Four Helices Against a Mixed Patch: Notes on a Minibinder for an Extensin Family Protein

The target was an extensin family protein from Fodinicurvata, and the site posed a chemical problem of mixed character. A small nonpolar patch on a helix, built from alanines, a valine and a nearby leucine, lay beside glutamates on one side and a polar loop with an arginine and an asparagine on the other. A second arginine sat on a neighbouring strand. A binder had to cover the greasy part without leaving the charges unanswered.

Target sequence, extensin family protein: MRHLAILSALVLASCAGPQRDPARDMPPVSTERFNGVTIAELARNTEVCRAAFSLSHLEGRLLEHRPLQGGCGISNGVEVERTSISLNKEFRSTCQLAATFSVFEEKILQPAAERHFDQPVSRIDHWGTYACRNRNNRQAGSRSEHALANAIDIAGFRLQDGRSITVREDWNAGGSKEAFLREVHQGACQLFQGVIGPDGDRHHHDHFHFDMGRWRFCR

The starting binder was a helical minibinder of 93 residues, and its helices 2, 3 and 4 faced the target.

Starting binder sequence: SKLKKFIKELKKKFEEEKIPKHHQALLMFVIKFGVEEGESFEEIKSEVTSLFDKILRAREKVERELREVERNDGLSEEQKRRRRRRLNDNFYS

The two are predicted to dock like this:
């Protein structure tokens, strides 16, 4: 009885388990580099990031500087037309977002696809980067980063064999598709500053949010 | 020091190869950052050399793409001018 009570208390503590706390699970700041520039320095040094972008395999262009209008806009950004993976559409973003996205494709996304499916991702379906919505919004991290095109929303992936994986359908579906999405989400937290997935809040039940803002969170 | 000699040689190559100013700044940044992080001379030299080679290959790619634009009879002269400007601005700006 005494030993069973002690084991039951320990099991209850273990069964209560760690509450999901994305901020607590935040990995160390990445040491990965994009053409000689670490992920951390991409965000600190826009001109160095743009020089590094000009050397990448990313097909696109440097955007001219434009002042923000009402706290919205893309300052010192880039346009990405193609990557090593097809996109459902082009996007315009800050340089650091585009550069980090390229590292994410190489270091997180494709290795995860190989592990779970023995094949690469052939297309990424995203919902865009820029949105000047609710400029007075108090949800500063996620929404203000879209106002600067410093965030991207990812809805799904297509494998080389034509199978689709979507955040909405597959996040809780079990099997390899769920395992893949969970690994992709966790891996994104190694590279991006802010990451929100379906477990972070109900507004993200059908996509991932990745941003290069100044606040680090992994939800 | 070895690093000072390497930087002197690198700057001479910047002039000889007409490396754009922003690519020169990137290479100097990588050196400065490597020193601040305690990287060895050989690590810094390897990174900078690799990145310098990437710059030269990016130039070759831009020059090849410019020739392809010139040869593309399906483009109007205005379309050719816009594509040439974009290619030049992305690398030579």

In the starting model, binder L26 covered target A51 and A52, while binder F29 and F33 lay along helix 2 near target E41. Binder E39 and E47 both paired with target R33, binder K54 hydrogen-bonded to target N35, and binder R86 and N90 reached the strand around target R61. All structures and outcomes in these notes were computed; nothing here was measured in a laboratory. Each round changed the incumbent, the best design so far.

Round 1. Following the mutation K to R at position 54, the complex with the target was predicted to be far less stable, and the incumbent stayed. Position 54 sits on binder helix 3. Both K54 and R54 hydrogen-bonded to target N35, so the positive charge and that contact survived. Around them, however, binder V30 lost target G36, and E39 and E47 lost their salt bridges to target R33. The bulkier arginine may have fitted less well here.

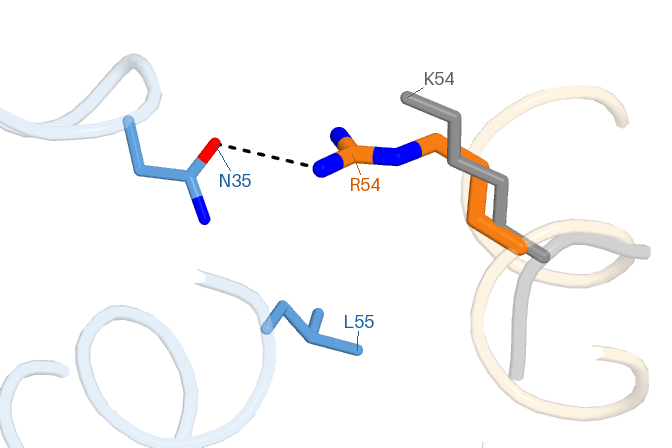
K to R at position 54, with the old side chain in gray, the new one in orange, and target residues N35 and L55 in blue. Only one of the repeated predictions is pictured each time, with dashes for its possible hydrogen bonds; the text goes by what most predictions agree on, which may be fewer bonds.

Round 2. Once F to Y at position 33 and E to D at position 47 were made together, the binder was expected to grip the target more loosely than the incumbent, which was kept. On helix 2, F33 had packed against target T38 and E41; Y33 kept only T38. On helix 3, D47 preserved the salt bridge to target R33 with a shorter side chain. The pair could not be separated in this round.

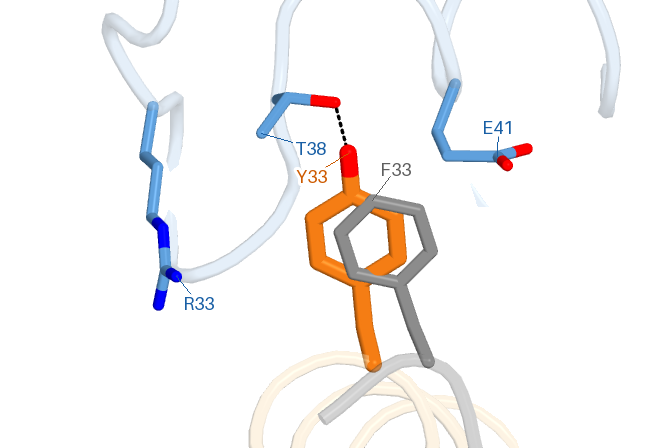
F to Y at position 33, shown with target residues R33, T38 and E41.

Round 3. The paired mutations L to K at position 26 and F to L at position 29 were predicted to compromise affinity for the target severely; the incumbent stayed. Both positions lie on helix 2. L26 had covered target A51 and A52, and F29 had packed on target E41 and V48, but neither replacement could be placed reliably. A charged lysine is a poor match for alanines, and leucine lacks phenylalanine's ring, though the round did not show which change cost more.

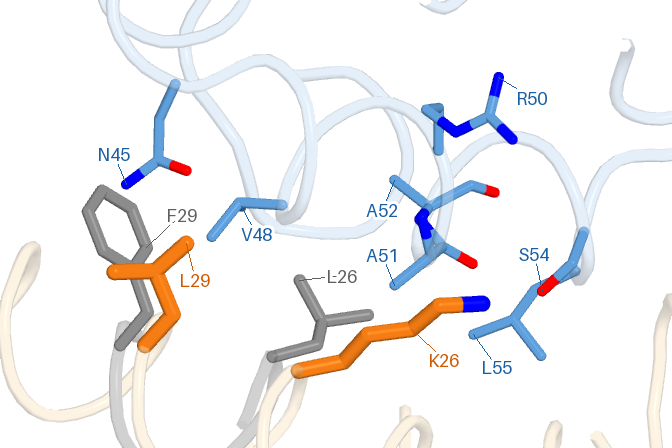
L to K at position 26 and F to L at position 29, shown with target residues N45, V48, R50, A51, A52, S54 and L55.

Round 4. Checked in silico, E to F at position 39 looked like a binder downgrade, and the incumbent was retained. E39, in the loop after helix 2, had formed a salt bridge with target R33. F39 instead packed against target A9, and the whole pose shifted. Binder H23 lost its hydrogen bond to target S54, while V30 and F33 lost target G36 and T38. Phenylalanine cannot answer the arginine's charge, which probably contributed.

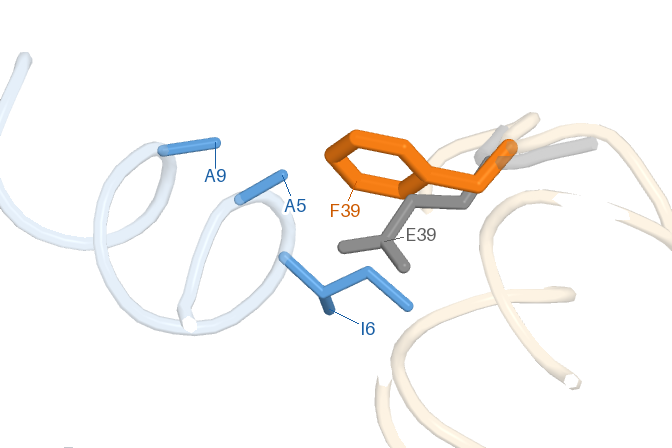
E to F at position 39, shown with target residues A5, I6 and A9.

Round 5. Following F to Y at position 29 and E to F at position 47, the complex was predicted to be less stable, so the incumbent stood. On helix 2, Y29 kept the contacts with target E41 and V48 and added V37. On helix 3, F47 held no lasting contact in place of E47's salt bridge to target R33. E39 lost its own link to R33 as well, and L51 lost target N35. Losing negative charge near R33 was a plausible cost, but the two mutations were tested only as a pair.

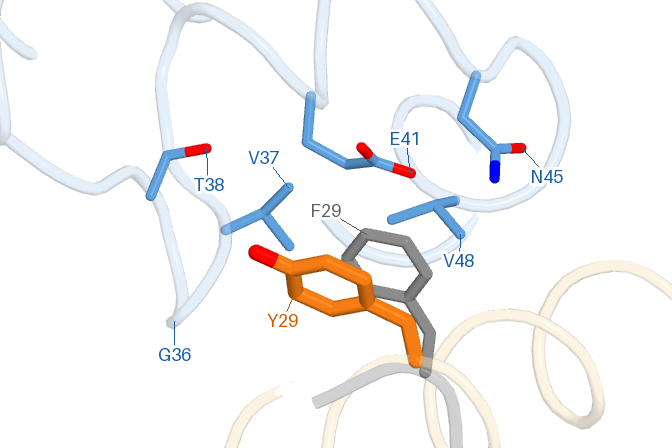
F to Y at position 29, shown with target residues G36, V37, T38, E41, N45 and V48.

Round 6. Once H to K at position 23 was made, the binder was predicted to hold the target more loosely than the incumbent, which remained in place. This helix 2 residue faced target S54 and L55, and K23 kept both the hydrogen bond to S54 and the packing on L55. The contacts therefore did not explain the drop. One possibility is that lysine's charge sat poorly beside the nonpolar leucine.

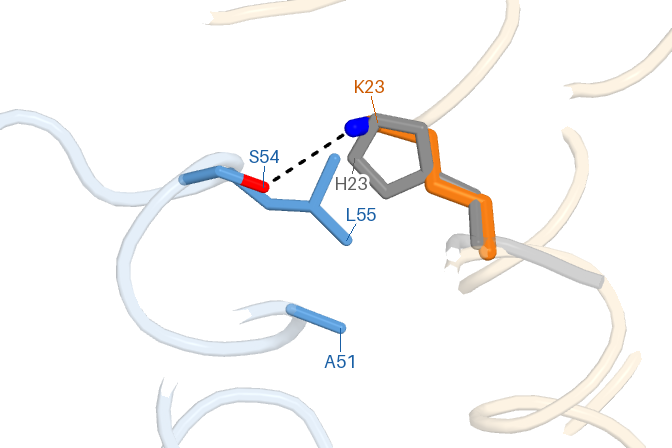
H to K at position 23, shown with target residues A51, S54 and L55.

Round 7. The mutation K to N at position 54 was predicted to compromise affinity for the target badly, and the incumbent was kept. K54 had reached from helix 3 to hydrogen-bond with target N35. N54 had no reliably modelled position, and that contact was gone. Asparagine is polar but shorter and uncharged, so it may simply have lacked the reach.

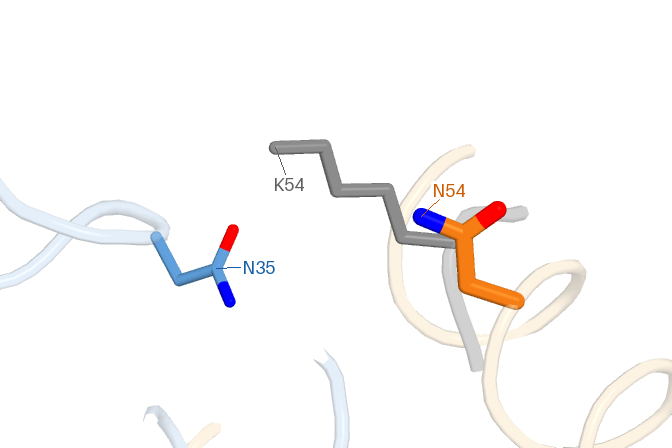
K to N at position 54, shown with target residue N35.

Round 8. Checked in silico, L to T at position 26 with R to F at position 86 looked like a severe binder downgrade; the incumbent did not change. L26 had covered target A51 and A52 from helix 2. On helix 4, R86 had packed on target R61, close to its like charge, and paired with target E81. Neither new side chain was placed with confidence. Threonine offers less nonpolar surface than leucine, a likely weakness, but the pair left the blame undivided.

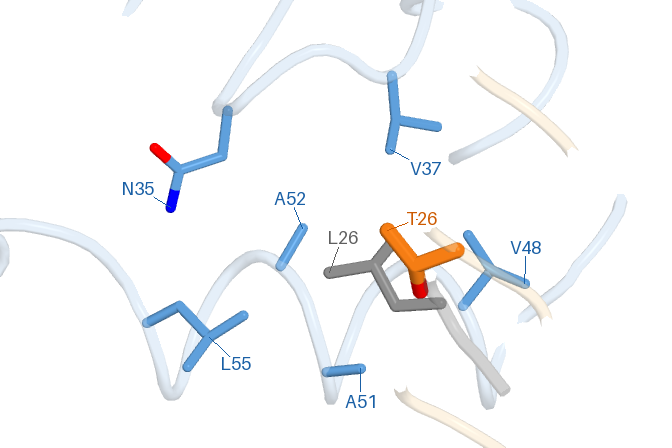
L to T at position 26, shown with target residues N35, V37, V48, A51, A52 and L55.

Round 9. Following F to Y at position 33, this time alone, the complex was predicted to be more stable, and the Y33 design became the incumbent. Y33 packed on target R33 and T38, where F33 had packed on T38 and E41. Binder L26 also gained target V37, although E39 lost its salt bridge to R33. Tyrosine keeps the aromatic ring and adds a polar group, which may suit this mixed surface. The result also pointed to E to D at position 47 as the costly half of round 2.

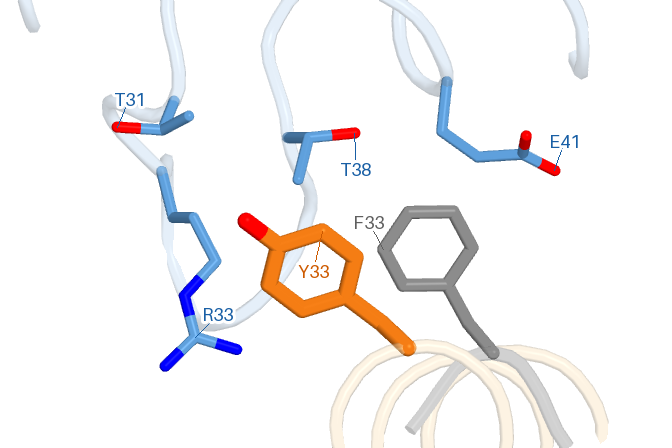
F to Y at position 33, shown with target residues T31, R33, T38 and E41.

Round 10. Once F to H at position 29 and R to A at position 86 were made, the binder was expected to grip the target about as tightly as the incumbent, which was retained. H29 kept target V37 and E41 but lost T38. A86 gave up the packing on target R61 and the salt bridge to E81. It also removed a positive charge from beside R61, which may have offset some of that loss.

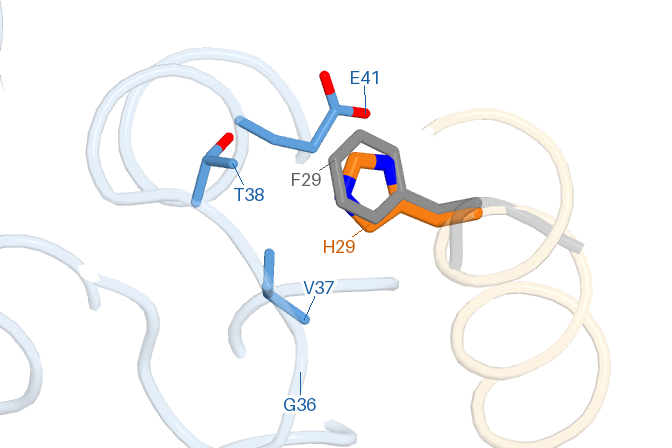
F to H at position 29, shown with target residues G36, V37, T38 and E41.

Round 11. The mutation E to L at position 39 was predicted to compromise affinity for the target heavily, and the incumbent stayed. In the Y33 design, E39 only grazed target R33, and L39 could not be placed reliably. So slight a contact did not account for so large a drop. Removing a negative charge near the arginine was one possible factor.

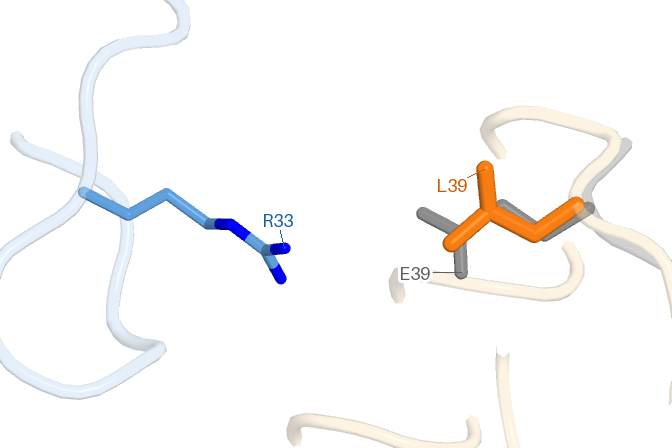
E to L at position 39, shown with target residue R33.

Round 12. Checked in silico, F to N at position 29 looked like a marked binder downgrade, leaving the incumbent in place. F29 had packed on target V37, T38 and E41. N29 hydrogen-bonded to E41 and touched V48, but lost V37 and T38. Binder H23 and L26 also lost contacts with A51 and V37, respectively. The small polar side chain probably could not replace the ring's packing surface.

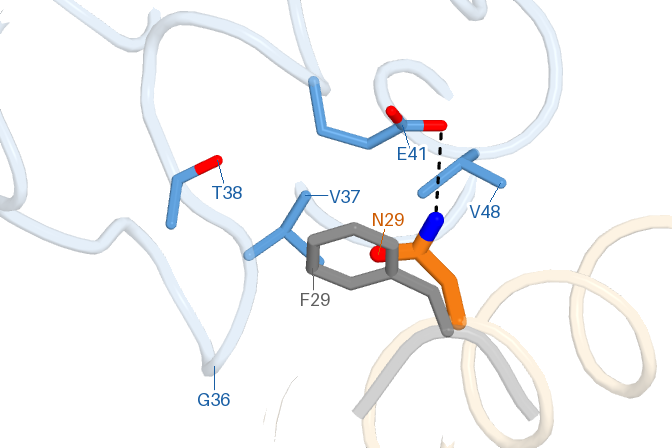
F to N at position 29, shown with target residues G36, V37, T38, E41 and V48.

Round 13. Following L to F at position 51, the complex was predicted to be less stable, and the incumbent was kept. On helix 3, both L51 and F51 made only light contact with target N35 and G36, so nothing at the position itself explained the result. Elsewhere, H23 lost its hydrogen bond to target S54, and L26 lost V37 and A52. The larger ring may have disturbed its surroundings.

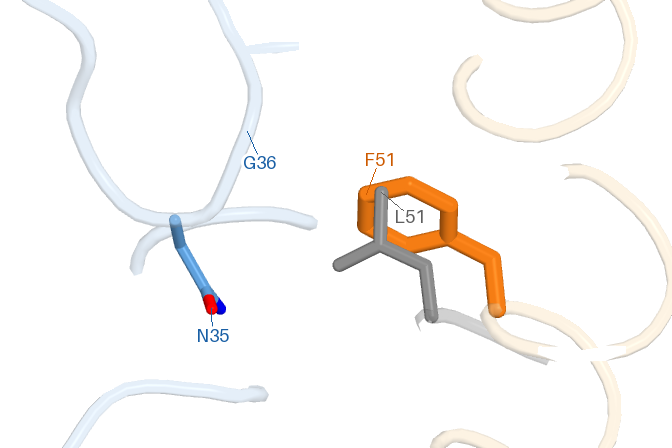
L to F at position 51, shown with target residues N35 and G36.

Round 14. Once L to K at position 26 and R to H at position 86 were made, the binder was expected to grip the target far more loosely than the incumbent, which stayed. K26 still packed on target V37, A51 and A52 and even gained a hydrogen bond to the backbone of N35. H86 kept R61 and E81 in contact. Nearby, H23 lost S54 and Y33 lost T38. A charge set among nonpolar residues may have outweighed the new bond, though the pair was not separated.

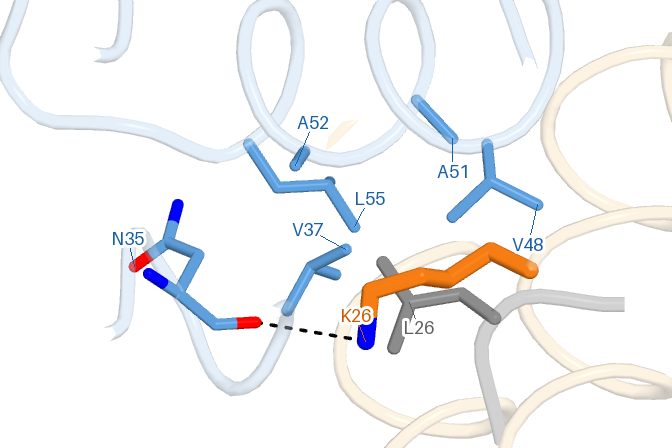
L to K at position 26, shown with target residues N35, V37, V48, A51, A52 and L55.

Round 15. The mutations E to P at position 47 and R to F at position 85 were together predicted to compromise affinity for the target severely; the incumbent remained. P47 lost the salt bridge to target R33, though E39 formed one. Position 85, on helix 4, had no lasting target contact before or after. Proline commonly disrupts helices and carries no charge, a plausible double cost on helix 3, but the effect of F85 was not isolated.

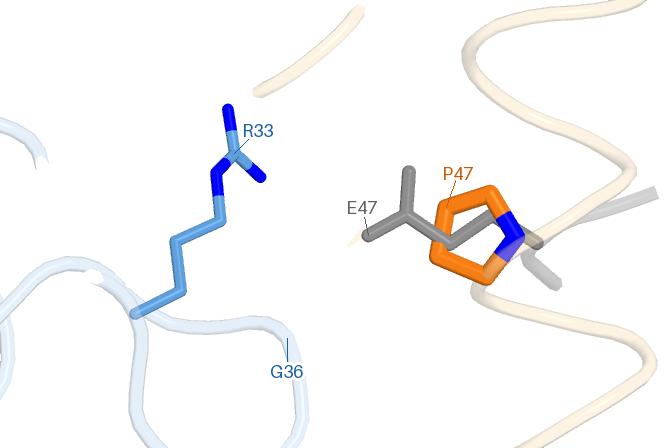
E to P at position 47, shown with target residues R33 and G36.

Round 16. Checked in silico, H to F at position 23 with I to V at position 55 looked like a binder upgrade, and both mutations were carried into the new incumbent. F23 kept the packing on target A51 and L55 while giving up the hydrogen bond to S54. V55, on helix 3, still packed on L55. E39 regained its salt bridge to R33, whereas N90 lost its bond to the backbone of G60. A nonpolar ring suits the alanine and leucine, but the gain belonged to the pair.

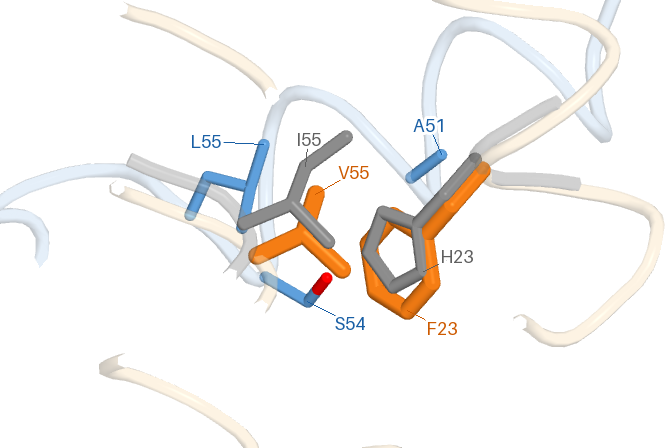
H to F at position 23 and I to V at position 55, shown with target residues A51, S54 and L55.

Round 17. Following L to I at position 26 and R to Y at position 86, the complex was predicted to be about equally stable, so the incumbent was retained. I26 kept target V37, A51 and A52, as expected of a nonpolar side chain of similar size. Y86 still packed on R61 without placing a like charge there. Y33 gained a hydrogen bond to the backbone of T38, while E39 lost R33 again.

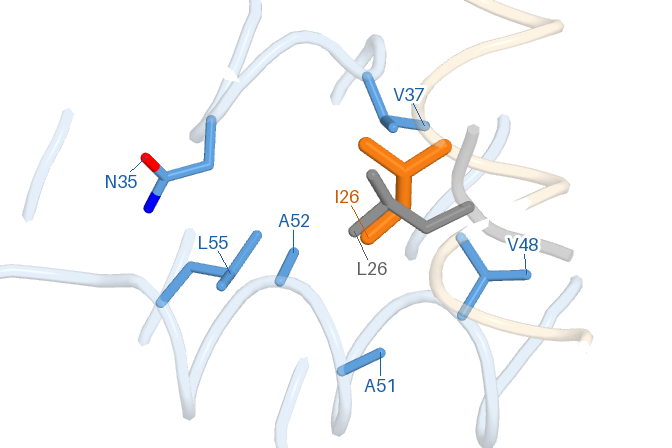
L to I at position 26, shown with target residues N35, V37, V48, A51, A52 and L55.

Round 18. Once F to Y at position 29 was made on its own, the binder was predicted to grip the target more tightly than the incumbent, and Y29 was carried forward. It kept the packing on target V37 and E41 and exchanged packing on T38 for a hydrogen bond to it. L26 lost V37, and E39 lost its salt bridge to R33. The added polar group beside a retained ring probably helped. This also cast suspicion on F47 in round 5, though the surrounding design had since changed.

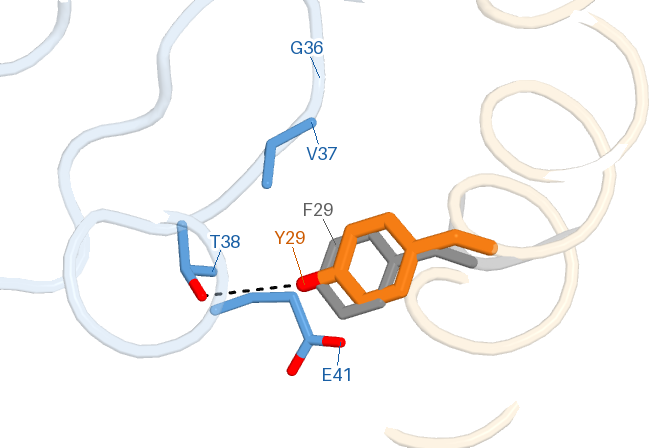
F to Y at position 29, shown with target residues G36, V37, T38 and E41.

The overall best was the design from round 18, carrying F23, Y29, Y33 and V55. It was predicted to bind far better than the starting design, with a confidently modelled interface.

Final binder sequence: SKLKKFIKELKKKFEEEKIPKHFQALLMYVIKYGVEEGESFEEIKSEVTSLFDKVLRAREKVERELREVERNDGLSEEQKRRRRRRLNDNFYS

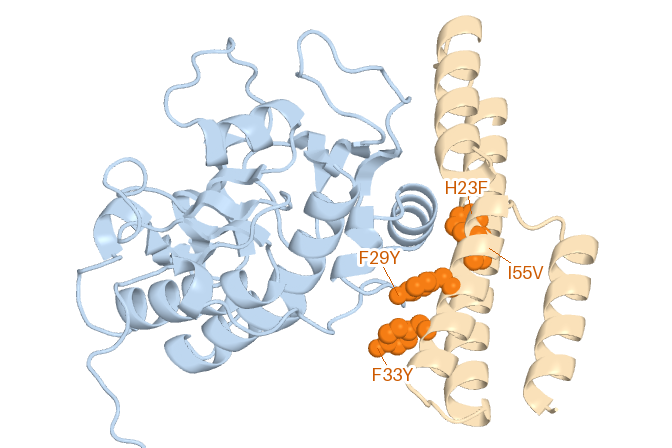
The whole final complex, with the target in pale blue, the binder in pale orange, and side chains that differ from the start as orange spheres.

What this target wants from a binder, as the predictions favor it, is a nonpolar core with polar edges. Position 26 should stay nonpolar to cover target A51: isoleucine was tolerated alongside Y86, while the designs with lysine or threonine fell far behind, always with a second mutation present. Position 23 favored phenylalanine over histidine, with the caveat that V55 arrived at the same time, and lysine there was unfavorable.

Positions 29 and 33 called for aromatic rings that could also meet polar neighbours. Tyrosine was favored at both, near target V37, T38 and E41 for Y29 and near R33 and T38 for Y33. Asparagine at 29 was a poor substitute.

Around target R33, the predictions favored keeping glutamate at 39 and 47. Both replacements at 39 lost ground, even though its salt bridge came and went and was absent from the final model. At 47, every replacement was tested in a pair, with the shorter aspartate the best isolated by comparison. Lysine at 54 deserved protection for its bond to target N35, since both arginine and asparagine were much worse. Leucine at 51 was better left alone than enlarged to phenylalanine.

Position 86 looked more forgiving: alanine and tyrosine each appeared in designs that held level, though never alone. The things to avoid were charge over the alanine patch, loss of negative charge near R33, and the assumption that a preserved contact means preserved binding.